Substitutions in a minibinder against a DUF4265 protein

A tryptophan on a strand, with acidic side chains nearby, marked the binding site on this DUF4265 domain-containing protein from Gammaproteobacteria. All structures and binding outcomes here were predicted, and none was measured.

Target sequence: MAAWQFKVCLIPKSWFDTNGKDVSSFYNTEGHYDVSFTWKNSTTNDVKDEVIKYYPLSESLDEDLLSFGCEKGTDVQVWYEKGKLEDIQFRIDIRGNFISDIEQIIAIAQKLFCVFFIPEQKCIVEPNIFEVISHLKKSNAYLFAKDPEQWFNSIEKHNN

Starting 86-residue binder: MEEALRRVRVIQRYYMSGSITLEQVVKDIAIVKPKAEEAGAEGVEEMYQELKAASEDPSISAEEKVLLFVRLTKTMVDALRAKIAQ

Here is the predicted structure of the unmutated complex.
Amino acid sequence: MAAWQFKVCLIPKSWFDTNGKDVSSFYNTEGHYDVSFTWKNSTTNDVKDEVIKYYPLSESLDEDLLSFGCEKGTDVQVWYEKGKLEDIQFRIDIRGNFISDIEQIIAIAQKLFCVFFIPEQKCIVEPNIFEVISHLKKSNAYLFAKDPEQWFNSIEKHNN
Amino acid sequence: MEEALRRVRVIQRYYMSGSITLEQVVKDIAIVKPKAEEAGAEGVEEMYQELKAASEDPSISAEEKVLLFVRLTKTMVDALRAKIAQ
């Protein structure tokens, strides 16, 4: 993953409503996460149709993977197993004006009845712009990006 | 077989999203590879050694490394899925 990319995963809001904020069940003993089990009872449909509104299809080398956007910029990966949804993840390019990307992924999450899981920070976040920006400012991608850092400092002063 | 399939699928998602290096992929695949071979995956050892060599060779392009990874992991997944379906 490029140093300027901030990863955000979707999980069903219905799972979150039942299970709460504790993400320990997402991680194995090796520290790898897998959220596919949160989709087991989901009726979420038309993921491609919602994502393609904002991010064009890109080439994928795996029949179970739909890729959208730009691999070196902002992209979306949607993983299936035998036609069943297993994972939706975004990598947001924060080198420039990423506010549009954040607004778009919030719109997708709300339409699909999802909340965010942020693997770097091991937390679940509501699909709300202030929540997402708060966590983005703590990310490794933010620390490497000069323009978003300057822009964030401006916004932070107004929101204090 | 189902656990092995799940492990390969996680490796695929991690590598294709940039969460792990090819060096870590080689280590993780080595652990799960015997189950794929038991399920009937053919040529896995040869493909694994090719991927391992590519992970150590800076002259191999990123695109070629991804193609080697996809070929190996798809072979493993196909065999595991076929065995589970029996």
């Amino acid at each position: 993953m490029a140093a300027w990319q901030f990863k955000v995963c979707l999980i069903p809001k219905s799972w979150f409503d039942t299970n709460g904020k504790d993400v320990s069940s997402f991680y194995n003993t090796e520290g790898h996460y897998d959220v596919s089990f949160t989709w087991k009872n989901s009726t979420t449909n038309d993921v491609k149709d919602e994502v393609i509104k904002y991010y064009p299809l890109s080439e994928s080398l795996d029949e179970d993977l739909l890729s959208f956007g730009c691999e070196k910029g902002t992209d979306v990966q949607v993983w299936y197993e035998k036609g069943k949804l297993e994972d939706i993840q975004f990598r947001i390019d924060i080198r420039g004006n990423f506010i549009s990307d954040i607004e778009q992924i919030i719109a997708i999450a709300q339409k699909l009845f999802c909340v965010f899981f942020i693997p770097e920070q091991k937390c679940i976040v509501e699909p709300n712009i202030f929540e997402v920006i708060s966590h983005l400012k703590k990310s490794n991608a933010y620390l490497f990006a000069k323009d978003p850092e300057q822009w964030f400092n401006s916004i932070e002063k107004h929101n204090n | 077989m189902e656990e092995a399939l799940r492990r390969v699928r996680v490796i695929q998602r991690y590598y294709m999203s940039g969460s792990i290096t090819l060096e870590q992929v080689v280590k993780d695949i080595a652990i799960v590879k015997p189950k794929a071979e038991e399920a009937g995956a053919e040529g896995v050892e040869e493909m694994y050694q090719e991927l391992k060599a590519a992970s150590e060779d800076p002259s191999i392009s990123a695109e070629e490394k991804v193609l080697l990874f996809v070929r190996l992991t798809k072979t493993m997944v196909d065999a595991l899925r076929a065995k589970i379906a029996q």

The binder's first helix lay against that tryptophan, target W79, and its arginines paired with the surrounding carboxylates. Each design was built from and compared with the reference, meaning the best design up to that point. All substitutions were in the binder.

1. The first design changed S to A at position 17, D to N at 28, V to A at 70 and D to I at 78. Predicted binding was weaker. At the end of helix 1, A17 kept a backbone hydrogen bond to target R91 but had no hydroxyl for target K7. A70 lost contact with target L61, N28 only grazed the target, and position 78 stayed free. Either loss could have contributed, and the start remained the reference.

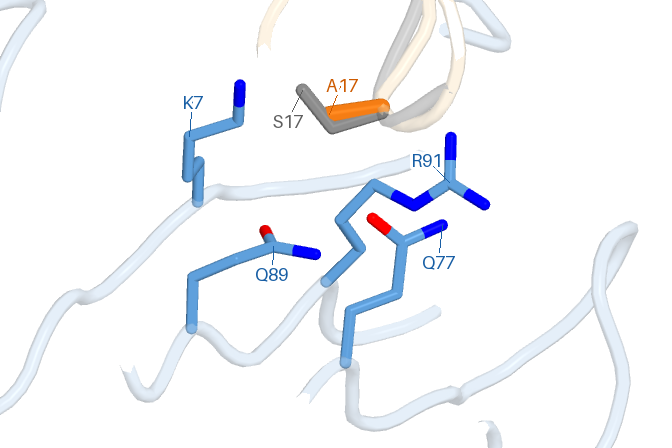
S (gray) to A (orange) at position 17, with target K7, Q77, Q89 and R91 in blue. Each close-up shows one of several predicted models, with close polar atoms joined by dashes; some don't hold up in repeat predictions, and the text doesn't count them.

2. With V to T at position 10, Y to A at 14, E to L at 38 and I to L at 84, predicted affinity was about the same. In helix 1, T10 hydrogen-bonded to target D34 where valine had rested against it, while A14 gave up target H32 and Y33. Positions 38 and 84 lay outside the interface. Gains may have offset losses, and the substitutions were not kept.

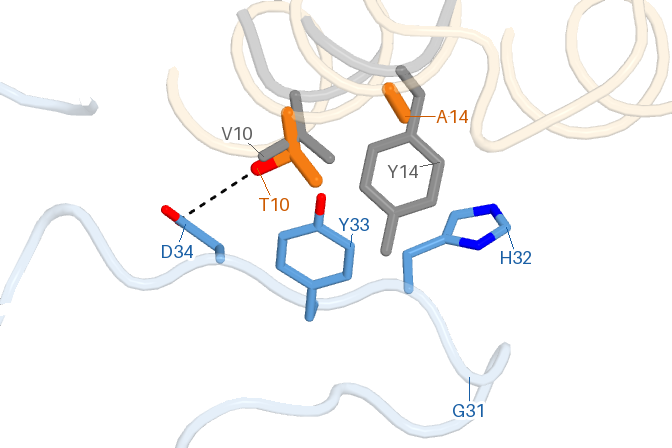
V to T at position 10 and Y to A at 14, beside target H32, Y33 and D34.

3. Changing L to N at position 5, V to A at 10, R to D at 13 and S to T at 17 was strongly disfavored by the calculation. No reliable bound arrangement emerged. Binder R13 had lain on target W79 and paired with D34, E86 and D87, so an aspartate there was plausibly repelled, though the other helix 1 substitutions may have shared the blame.

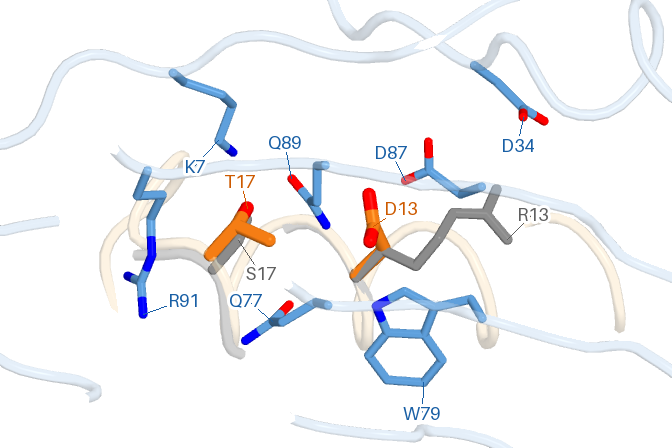
R to D at position 13 and S to T at 17, overlaid on the reference pose near target K7, D34, W79 and D87.

4. A design carrying R to I at position 9, G to S at 18, V to I at 32 and A to E at 82 was predicted to bind better. Loop residue S18 kept the backbone hydrogen bond to target M1 and added packing against it, while binder R6 gained target S36 and E86. Yet I9 surrendered the arginine's salt bridges to target D64 and E81, and binder R13 lost those to D34 and D87. Positions 32 and 82 made no lasting contact. The contacts did not clearly explain the gain, but this became the reference.

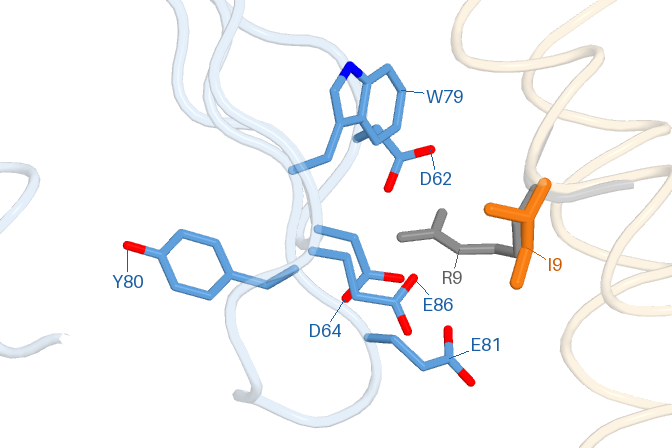
R to I at position 9, with target D64, W79, E81 and E86.

5. Next came S to Y at position 19, A to V at 36, G to E at 43 and M to V at 76, and predicted affinity increased. Only position 19, in the loop, met the target, trading a hydrogen bond to K7 for packing against A3. Binder S18 now bonded to target K7, binder R7 engaged target T29 and E30, and binder I11 reached target H32. The benefit may have come from this broader resettling. All four substitutions were carried forward.

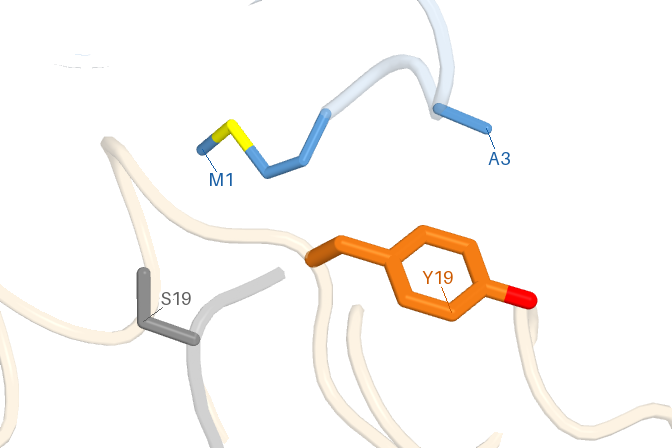
S to Y at position 19 near target M1 and A3, with the old binder overlaid on the new pose.

6. After R to H at position 7, I to H at 9, S to A at 18 and D to L at 28, predicted binding was far weaker. The binder could not be placed with confidence. Its R7 had held target T29 and E30, while S18 and D28 had hydrogen-bonded to target K7 and H32, respectively. A short, mostly neutral histidine and two nonpolar side chains were probably poor replacements.

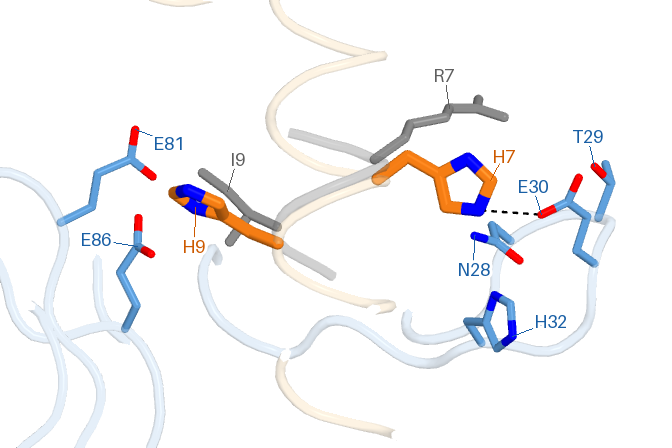
R to H at position 7 and I to H at 9, with target T29, E30 and E81.

7. This design combined R to Q at position 6, R to N at 7, V to F at 10 and Y to L at 15. Predicted affinity decreased sharply, and the pose was uncertain. Neutral amides could not reproduce the salt bridges from binder R6 to target D34 and E86, or from binder R7 to target E30. Phenylalanine may also have crowded the space against target H32 and D34.

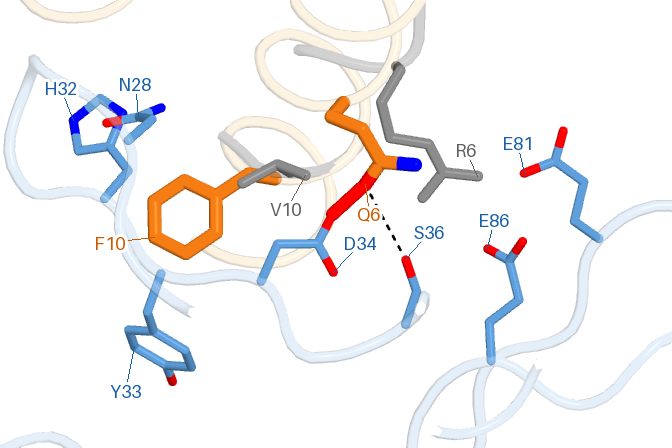
V to F at position 10 and R to Q at 6, with target H32, D34, S36 and E86.

8. Substituting R to V at position 6, R to E at 7, S to Q at 17 and K to R at 74 gave much lower predicted affinity. Without a trustworthy complex, only the old contacts offered clues. The same two arginines were gone, and binder E7 would have faced the like charge of target E30. Glutamine was perhaps too long to copy serine's bonds to target K7 and Q89.

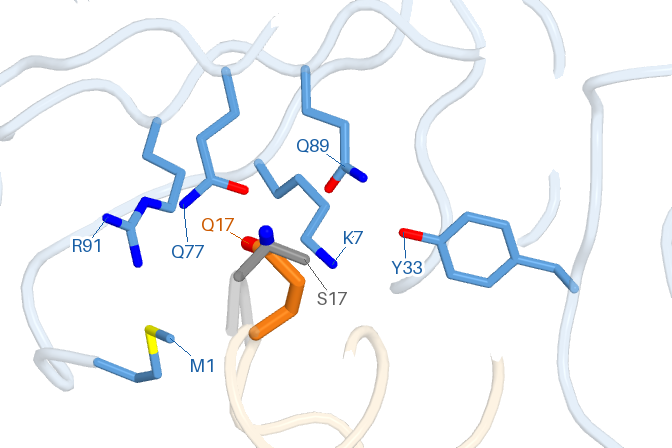
S to Q at position 17, overlaid on the reference pose near target K7, Q89 and R91.

9. The design with I to L at position 9, S to T at 17, K to R at 27 and K to S at 35 was predicted to bind far worse. Despite mostly conservative chemistry, its placement was unresolved. Binder I9 and K27 had only brushed the target. Likelier causes were threonine's extra methyl beside target K7 and Q89, or loss of the salt bridge from helix 2 residue K35 to target E30.

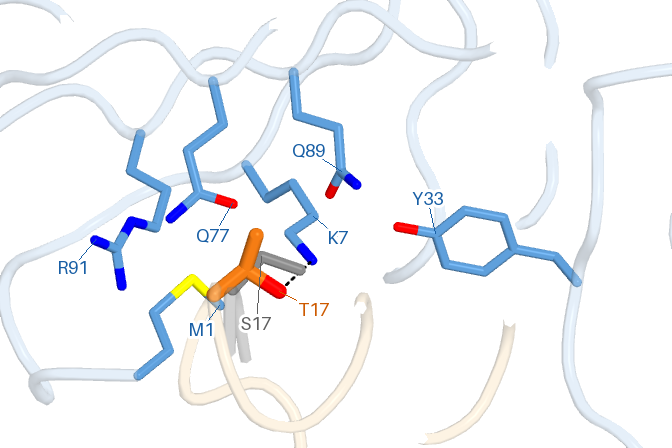
S to T at position 17, with target K7, Q77, Q89 and R91.

10. Together, R to K at position 13, M to Y at 16, I to H at 31 and K to L at 35 were heavily disfavored by the calculation. Binder K13 still met target W79 and E86, and binder Y16 still lay against target L61 and W79. The losses clustered on one target loop: H31 no longer touched its H32, L35 could not pair with its E30, and binder R7 lost the bond to its T29. That loosening may have mattered, although new contacts elsewhere left the size of the drop unexplained.

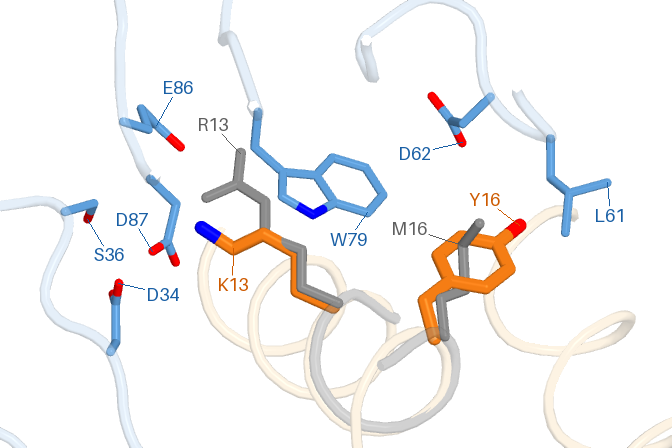
M to Y at position 16 and R to K at 13, with target L61, W79, E86 and D87.

11. With M to T at position 16, S to I at both 17 and 18, and R to Q at 81, predicted binding was much weaker. No dependable pose was found. The isoleucines removed the hydroxyls serving target K7, threonine probably lacked methionine's reach toward target W79, and helix 4 lost the charge that had paired with target D64 and E81.

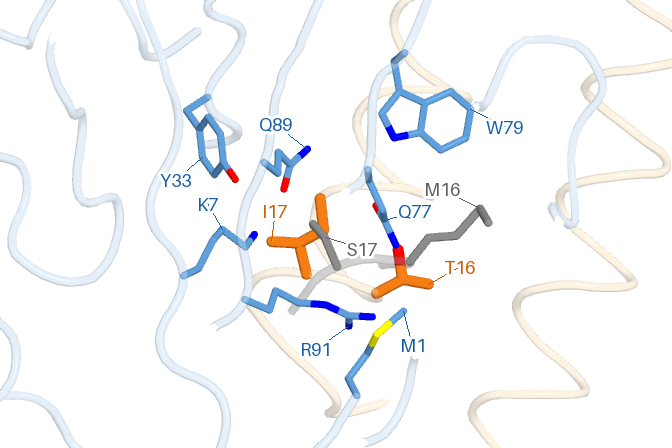
M to T at position 16 and S to I at 17, overlaid on the reference pose near target K7, Q77, W79 and Q89.

12. The substitutions were R to K at position 13, S to N at 18, D to R at 28 and R to L at 81. Predicted affinity was far lower, with the binding geometry left in doubt. Leucine could not keep binder R81's salt bridges, and the larger residues at 18 and 28 may have disrupted hydrogen bonds to target K7 and H32. Lysine's own effect at 13 again could not be separated.

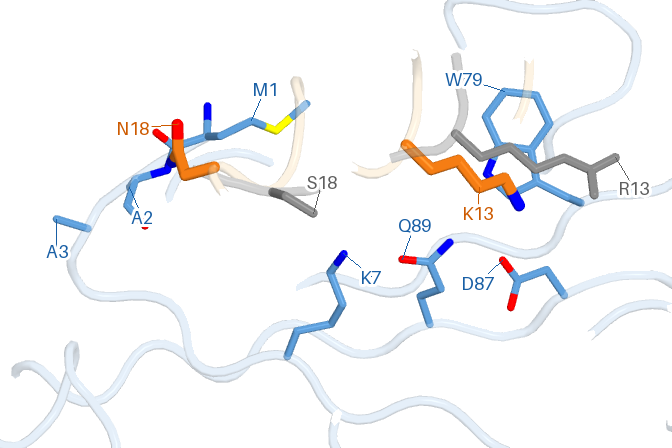
R to K at position 13 and S to N at 18, overlaid on the reference pose near target M1, K7, W79 and D87.

13. On changing V to A at position 10, I to H at 11, R to W at 13 and S to M at 18, predicted affinity decreased steeply. The calculation yielded no convincing complex. Binder V10 and I11 had offered nonpolar surface to target H32, which their replacements probably matched less well. Tryptophan at 13 added bulk and had no charge for target E86.

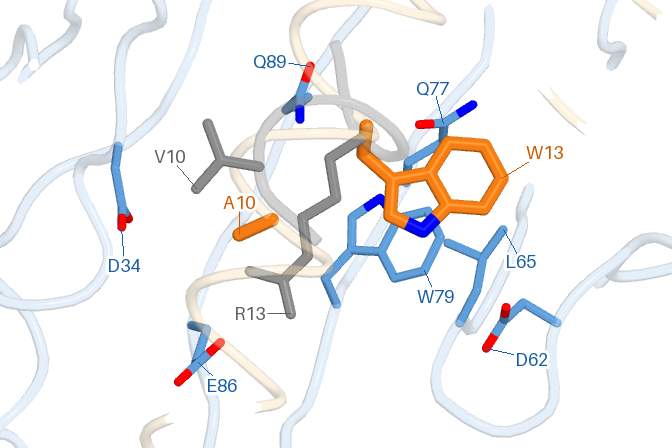
R to W at position 13 and V to A at 10, overlaid on the reference pose near target D34, W79 and E86.

14. A design with I to V at position 11, R to E at 13, Y to F at 15 and D to Y at 28 was predicted to bind much worse. It could not be reliably positioned. Glutamate at 13 presumably turned attraction to target E86 into repulsion, and tyrosine at 28 may have been too large beside target H32. Design 5 remained the reference.

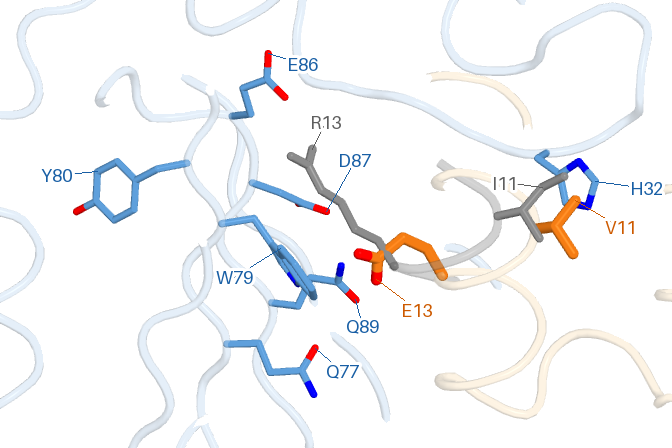
R to E at position 13 and I to V at 11, overlaid on the reference pose near target H32, W79, E86 and D87.

15. The combination of Q to H at position 12, E to S at 23, K to R at 33 and D to N at 78 was favored by the calculation. In helix 1, H12 kept glutamine's hydrogen bond to target D62 and added ring packing against W79. S23 and N78 only skimmed target N159 and E63, and R33 had no stable partner. Binder K74 regained target E63, perhaps helped by removal of the nearby negative charge at 78. No substitution was tested alone, and all four were kept.

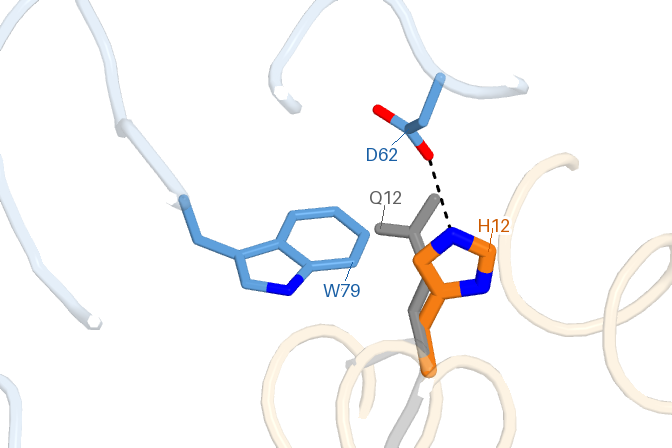
Q to H at position 12, with target D62 and W79.

Design 15 was the best overall, with a confidently modelled interface and far stronger predicted binding than the start. It carried the substitutions of designs 4, 5 and 15.

Final sequence: MEEALRRVIVIHRYYMSSYITLSQVVKDIAIIRPKVEEAGAEEVEEMYQELKAASEDPSISAEEKVLLFVRLTKTVVNALREKIAQ

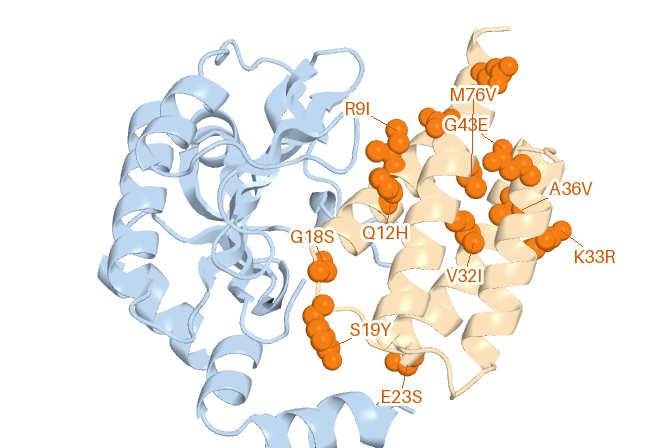
The final complex, with the target pale blue, the binder pale orange and side chains that differ from the start as orange spheres.

Since substitutions came in groups, the preferences at single positions were inferences. The predictions favored a first helix with arginines at 6, 7 and 13 for target E30, D34 and E86, supported by binder K35, K74 and R81 against the acidic surface. Target W79 was best served by binder H12, R13 and M16, and target H32 by compact branched residues at 10 and 11 and aspartate at 28. At the helix end, the calculations favored serines at 17 and 18 for target K7, followed by tyrosine at 19 against target A3 and W151. Binder R9 and Y14 appeared replaceable. The predictions argued against acidic residues at 7 or 13, removing the charges at 6, 35 or 81, and placing anything bulkier than serine at 17 or 18.